The target is a conserved domain protein from an unclassified Paenibacillus.

Target sequence: MRTEGSKAISASTEEANMVQSERPLMTLEETAEFLNLTEYQVKNIISSENALREQYGSEVGTLFPYIVVQHEIYVSKMGLISWLEDATRDRREY

Starting antibody Fv, numbered sequentially along each chain: VH: QVQLVQSGAEVKKPGSSVKVSCKASGYTFKYFGIHWVRQAPGQGLEWIGWIRPGNDIIEYNEKFKGKATITADESTNTAYMELSSLRSEDTAVYYCARNLSSQILAYWGQGTLVTVSS VL: DIQMTQSPSTLSASVGDRVTITCRSSQSLAGISGNNYLEWYQQKPGKAPKLLIYKASNLRSGVPARFSGSGSGTEFTLTISSLQPDDFATYYCFQDYSTPYTFGQGTKVEVK

Backbone model:
Amino acid sequence: MRTEGSKAISASTEEANMVQSERPLMTLEETAEFLNLTEYQVKNIISSENALREQYGSEVGTLFPYIVVQHEIYVSKMGLISWLEDATRDRREY
Amino acid sequence: QVQLVQSGAEVKKPGSSVKVSCKASGYTFKYFGIHWVRQAPGQGLEWIGWIRPGNDIIEYNEKFKGKATITADESTNTAYMELSSLRSEDTAVYYCARNLSSQILAYWGQGTLVTVSS
Amino acid sequence: DIQMTQSPSTLSASVGDRVTITCRSSQSLAGISGNNYLEWYQQKPGKAPKLLIYKASNLRSGVPARFSGSGSGTEFTLTISSLQPDDFATYYCFQDYSTPYTFGQGTKVEVK
């Protein structure tokens, strides 16, 4: 069962919080919460798209927008918007 | 190397049907969509619809609903388009095309001429 | 349905000319990401279309650098900076912003 209320409170993040809007990167946990996925599912998207890019190069198009800093995954918030648009239009499956 | 090879030209009588095939090779079939596009003689290009093999997502141009039926067979890496109740105005070259990650039609079959005449 | 209108319908040109083809859409092709979902295709008689430009301004790998695309929203341009003999063909714009996806009516570039 999904429990939305507990996550919505975490930041008093109301969209009006301009400090929050200045964070261009999300942690893996924040990304999973934002997408309504598990961290494992986000990692699976990343690994699957890495394999596709290795095989198909630029034809894969917009990849899941992550970087790794000291072994931790971070996801570009702006890049995620572009990715979501392309991935849903493609009906991508993971 | 990506290749889309279509079935050969067809000559049909009005009222019959035709099924055009598009065999894909050089990539994993389920990862990219197959679109169908037609071109009547001396005319421009017209999008018919597309299928994403693997998850059975299909979208049609409303103009071709009831005329065209798009399917895919993952076991043979082949997409199909069937045209029913053929009329003379269905005479055209029919192309299949594979998209990239967006609906960008990067790879095209050679086209299949369907001629409908009495 | 999004209407795509190209101009001119026919263009006579000589090798070396700068050629400009315009495509107008009945509504904006810009997505939330800021991408413009418009492609340019080249077609020669008896052959399938060939992708030149995707997402309005991106040159497909292997397409000569004399081809470029520009524009956003509802107005888009394909430019050939110096026309070559291989460039006499018909050109189509195509929107993949929303279904049904639609082509412009085509622009034939022919020898002057």

Every structure and binding effect described here is a computed prediction, not a measurement.

The first trial combined heavy-chain F32Y/S102K with light-chain D96W. F32 lay against target Y56, S102 hydrogen-bonded to target R89 and D90, and D96 formed a salt bridge with R89. The variant was far inferior by the score, and no reliable pose emerged. Removing an acid from beside R89 while adding a lysine nearby may have upset the charge pairing.

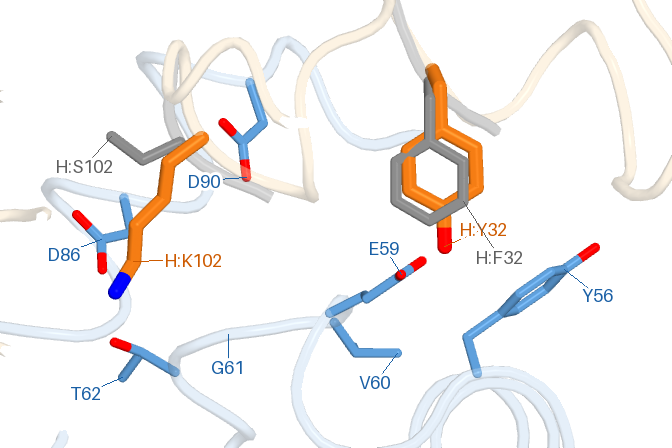
Heavy-chain F32Y/S102K laid onto the parent pose near target Y56, D86 and D90, with old side chains gray, new ones orange and the target blue. Throughout, dashed lines are the polar contacts of just the one model drawn; the description keeps to bonds found in a majority of the models.

Trial 2 paired heavy-chain L100P with light-chain S33D. L100 rested on target E59, while S33 touched target S82 and hydrogen-bonded to E85. By the score this was inferior, and its placement was uncertain. Aspartate could repel E85, and proline could distort the heavy-chain CDR3 loop.

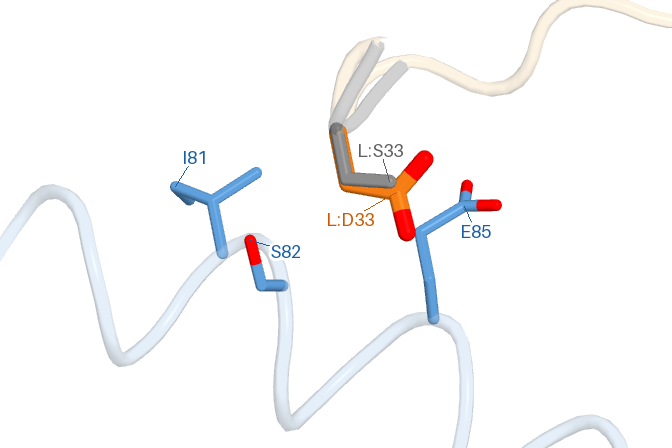
Light-chain S33D with target I81, S82 and E85.

Trial 3 made heavy-chain N99E/S101R. N99 only grazed target D90, and S101 hydrogen-bonded to the target backbone from E59 to G61. The pair proved superior by the score and became the parent sequence. R101 formed a salt bridge with target E49, hydrogen-bonded to Y94 and packed against V60 and R92, despite sharing the latter's charge. E99 made no lasting contact, so arginine's long reach is the likelier explanation, though it was not tested alone.

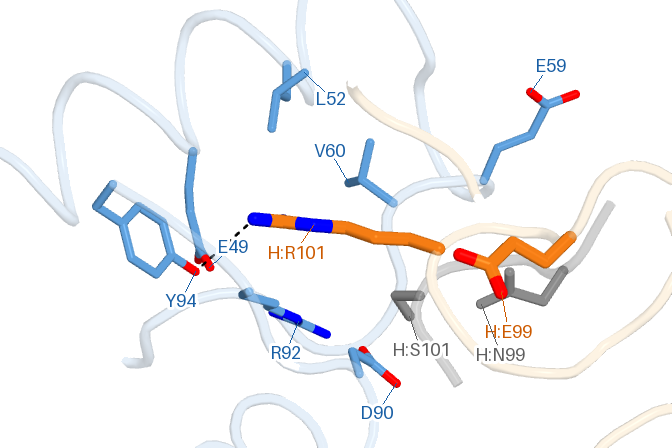
Heavy-chain N99E/S101R with target E49, V60, D90, R92 and Y94.

In trial 4, heavy-chain T28L came with light-chain Y37F. T28 hydrogen-bonded to target Y56, and Y37 hydrogen-bonded to target E85 and D86 while packing on E85 and R89. The score was about level, and the parent sequence stayed. L28 kept a backbone bond to Y56 and leaned against it, while F37 kept only its packing. Either the two hydroxyls mattered little or new contacts offset their loss.

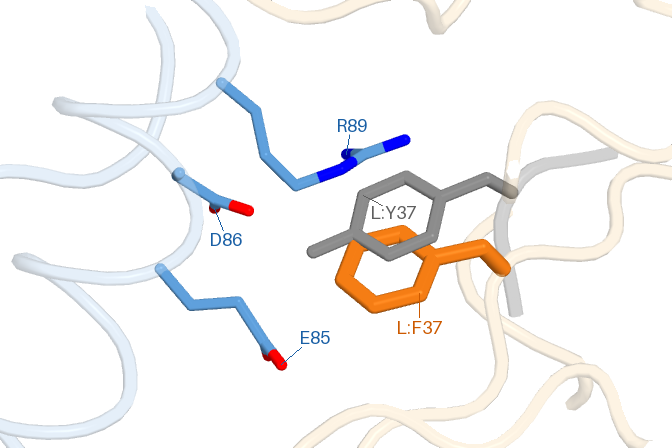
Light-chain Y37F with target E85, D86 and R89.

Heavy-chain I57A and light-chain S33W followed in trial 5. I57 sat against target R91, and S33 bonded to target E85. The result was inferior by the score. A57 still touched R91, and W33 spread over target M78, G79 and S82 but lost the bonds to E85. The added nonpolar surface perhaps could not repay those bonds and the smaller side chain at 57.

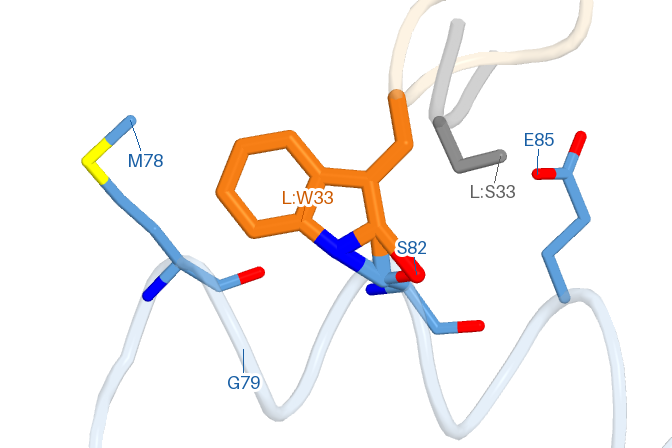
Light-chain S33W with target M78, G79, S82 and E85.

Trial 6 tried light-chain G31L/Y97R, where G31 brushed target E85 and the backbone of Y97 bonded to target R89. The score hardly moved, and neither mutation was kept. L31 settled against E85, and R97 preserved the backbone bond, which needs no particular side chain.

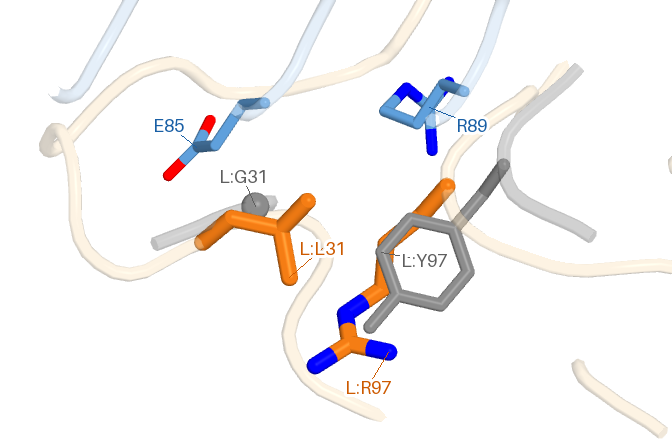
Light-chain G31L/Y97R with target E85 and R89.

Trial 7 joined heavy-chain R101A/Y107R to light-chain G31H. R101 paired with target E49, Y107 packed on and hydrogen-bonded to target E59, and G31 lay at the edge of target E85. This combination was far inferior by the score and had no dependable pose. Alanine cannot span the distance to E49, a plausible cause, although the other mutations may have contributed.

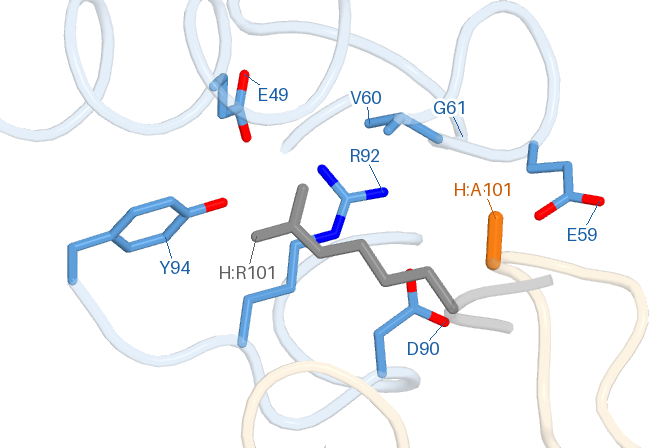
Heavy-chain R101A with target E49, V60, R92 and Y94.

Heavy-chain N55G/R98E made up trial 8. N55 scarcely met target E93, whereas R98 formed a salt bridge with target E59. The score ranked the variant inferior. Neither new residue held a steady contact, and heavy-chain E99 now sat near the like-charged target D90. The charge reversal probably left this loop too acidic for the surface opposite.

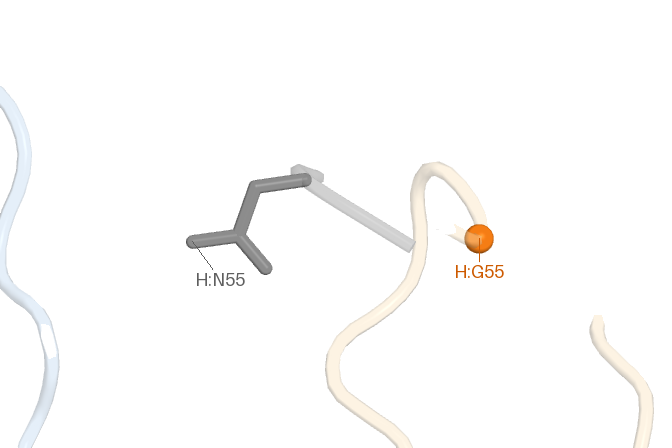
Heavy-chain N55G, with the old binder laid onto the new pose and no target residue close enough to draw.

Trial 9 brought heavy-chain L100Y and light-chain G31R, at positions that leaned on target E59 and skimmed target E85, respectively. It roughly tied with the parent sequence, which was retained. Y100 packed on E59 as leucine had. R31 touched E85 without forming a salt bridge and approached the positive target R89, so its charge apparently brought no net benefit.

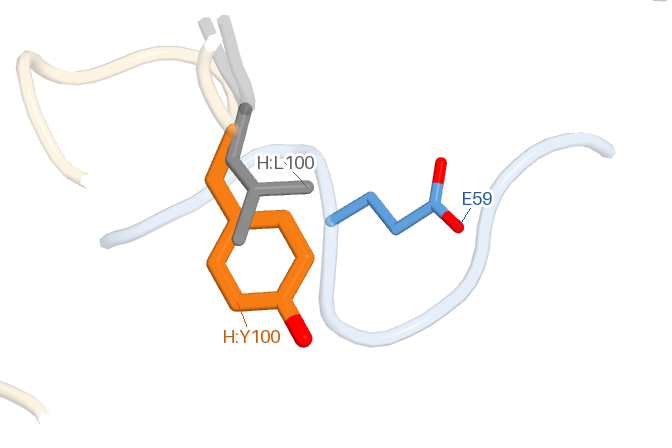
Heavy-chain L100Y with target E59.

Trial 10 combined heavy-chain R101L with light-chain I32L/Y37R. R101 reached target E49 and Y94, the backbone of I32 bonded to target E85, and Y37 bonded to E85 and D86. The outcome was far inferior by the score. Without a trustworthy pose the three mutations could not be disentangled, though leucine can make neither of those polar links of R101.

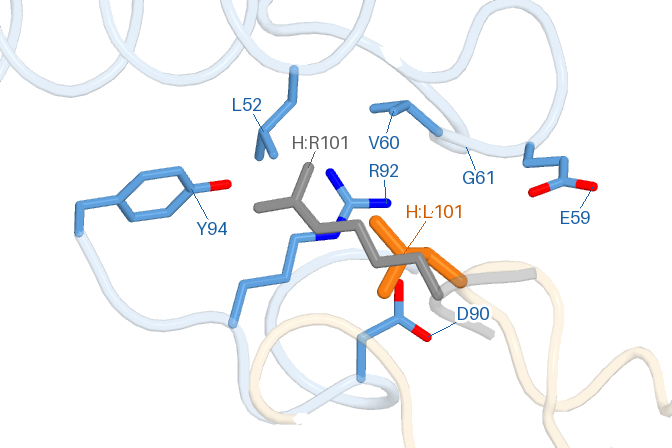
Heavy-chain R101L with target L52, V60, R92 and Y94.

Trial 11 used heavy-chain I57Q/E59D/R101L. I57 packed on target R91, heavy-chain E59 formed a salt bridge with that same arginine, and R101 bridged to target E49. By the score, it was inferior. Q57 and D59 preserved the contacts with R91. L101 still packed on target V60 and R92 but lost E49 and Y94, suggesting that packing alone was not enough there.

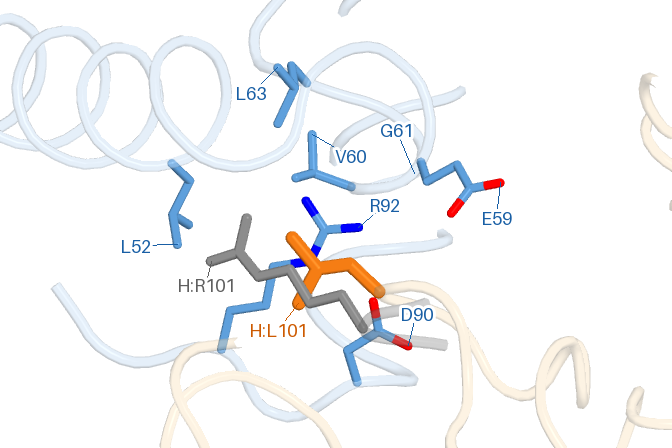
Heavy-chain R101L with target L52, V60 and R92.

In trial 12, heavy-chain I57D/R101F again altered the residues facing target R91 and E49. The variant came out inferior by the score. D57 touched R91 without a salt bridge, perhaps being too short to pair with it. F101 lay on target E59 and G61, and its ring offered no charge for E49.

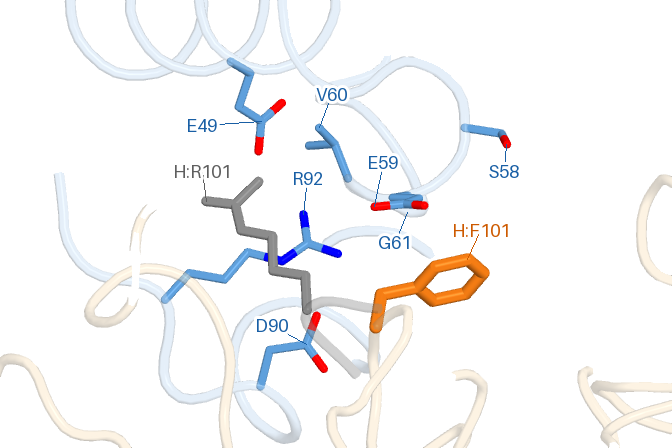
Heavy-chain R101F with target E49, E59, G61 and R92.

Trial 13 put heavy-chain F32Y/R101F together with light-chain G31L. F32 packed on target Y56, R101 paired with target E49, and G31 made glancing contact with target E85. This too was inferior by the score, and the pose shifted. Y32 stayed on Y56, L31 met E85, and F101 covered target E59 through G61. The missing salt bridge was again the likeliest cost.

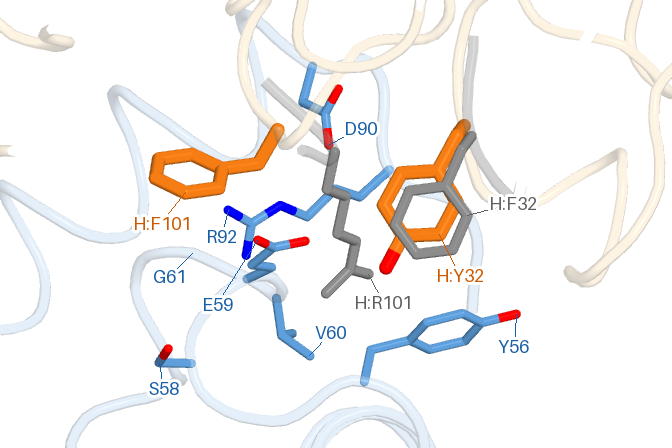
Heavy-chain F32Y/R101F with target Y56, E59, V60 and G61.

Trial 14 paired heavy-chain Y31D with light-chain Y37R. Y31 rested on target L52, and Y37 hydrogen-bonded to target E85 and D86. The score placed this variant superior, making it the new parent sequence. D31 packed on and hydrogen-bonded to target Y56, while R37 formed a salt bridge with D86 despite the nearby target R89. Heavy-chain T28 also gained a bond to target Q55. Either mutation may have helped, but Y37R now looked less likely to have caused the drop in trial 10.

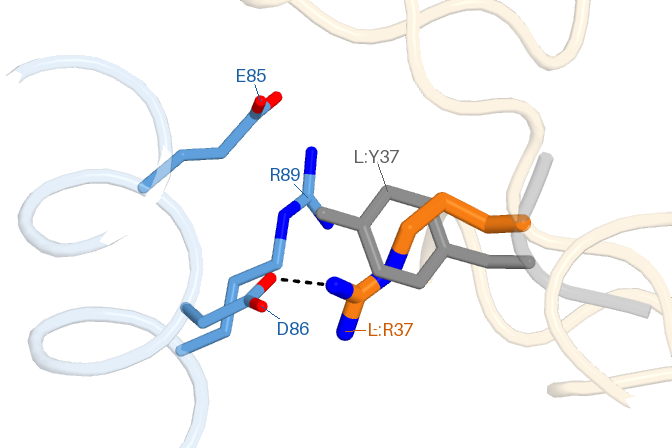
Light-chain Y37R with target E85, D86 and R89.

Trial 15 made heavy-chain Q103F and light-chain K55S. Q103 bonded to the backbone of target R89, and K55 had a hydrogen bond to target T62 and a salt bridge with D86. The score was essentially unchanged, so the parent sequence stood. F103 packed on target D90, and S55 fell out of contact. A regained salt bridge between heavy-chain R98 and target E59 may have helped offset the losses.

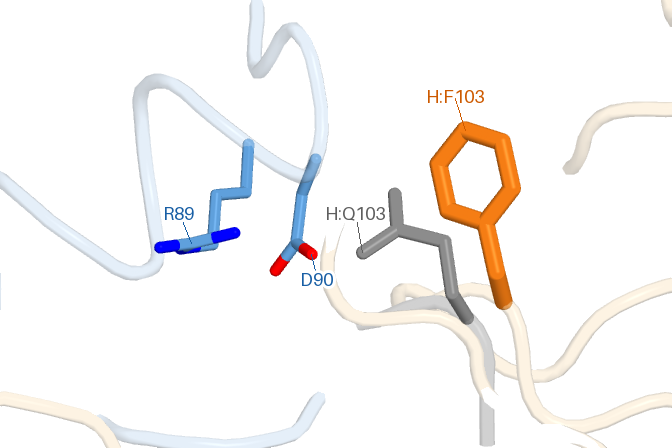
Heavy-chain Q103F with target R89 and D90.

Heavy-chain R52W/S102R came in trial 16. R52 hydrogen-bonded to the backbone of target D90 and R91, and S102 bonded to D90. The pair was far inferior by the score, with no convincing pose. Tryptophan may not replace those backbone bonds, and arginine, like the earlier lysine at 102, may be too large for a site suited to serine.

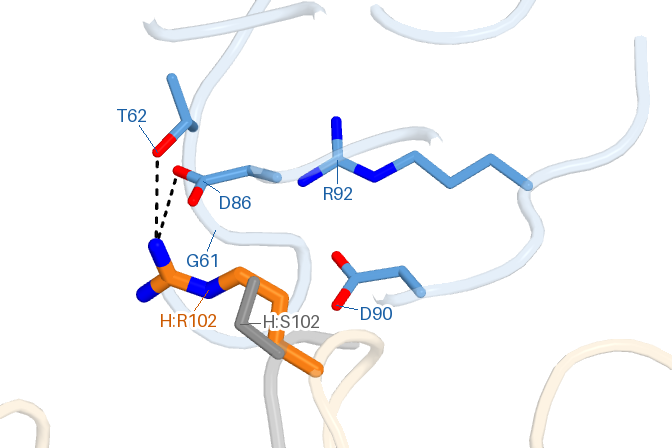
Heavy-chain S102R with target T62, D86, D90 and R92.

Trial 17 combined heavy-chain R52K/I57E with light-chain Y97Q. R52 bonded to the backbone of target D90 and R91, I57 packed on R91, and the backbone of Y97 bonded to target R89. Superior by the score, this variant became the parent sequence. K52 formed a salt bridge with D90, E57 formed one with R91, and Q97 added a side-chain hydrogen bond to R89. Matching the neighboring target charges probably helped, with glutamate reaching where aspartate had not, but no mutation was isolated.

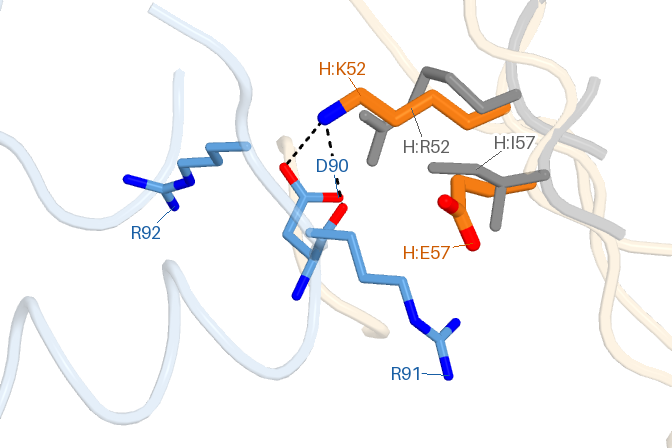
Heavy-chain R52K/I57E with target D90, R91 and R92.

That variant was the best overall, carrying heavy-chain Y31D/R52K/I57E/N99E/S101R and light-chain Y37R/Y97Q. It was far superior to the start by the score, and its predicted interface was moderately confident.

Final sequence: VH: QVQLVQSGAEVKKPGSSVKVSCKASGYTFKDFGIHWVRQAPGQGLEWIGWIKPGNDEIEYNEKFKGKATITADESTNTAYMELSSLRSEDTAVYYCARELRSQILAYWGQGTLVTVSS VL: DIQMTQSPSTLSASVGDRVTITCRSSQSLAGISGNNRLEWYQQKPGKAPKLLIYKASNLRSGVPARFSGSGSGTEFTLTISSLQPDDFATYYCFQDQSTPYTFGQGTKVEVK

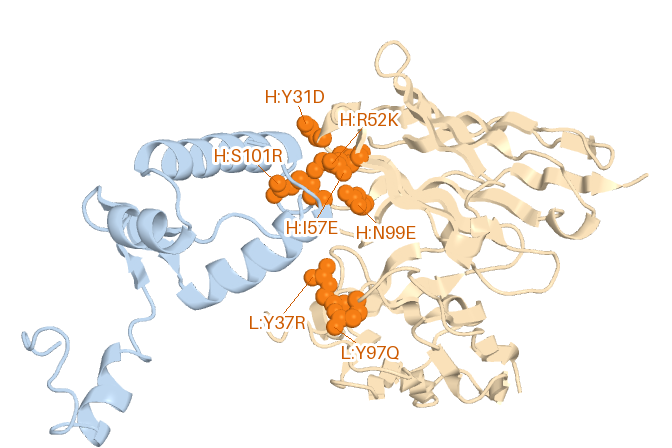
The final complex, with the target pale blue, the binder pale orange and the mutated side chains as orange spheres.

The predictions favor a binder that answers this target's charges one by one. The clearest preference is for arginine at heavy-chain 101, reaching target E49. Every variant with alanine, leucine or phenylalanine there was inferior, though each carried other mutations. The models also favor lysine at heavy-chain 52 for target D90, glutamates at heavy-chain 57 and 59 for target R91, and arginine at light-chain 37 for target E85 and D86. Around target Y56, they pair aromatic packing from heavy-chain Y27 and F32 with hydrogen bonds from T28 and D31, while light-chain D96 and Q97 hold target R89.

The predictions argue for keeping small, polar serines at heavy-chain 102 and light-chain 33. On the evidence of combined mutations, they discourage long basic residues at the former, aspartate or tryptophan at the latter, and an acid at heavy-chain 98. Extra bulk at light-chain 31 brought no evident gain in predicted binding.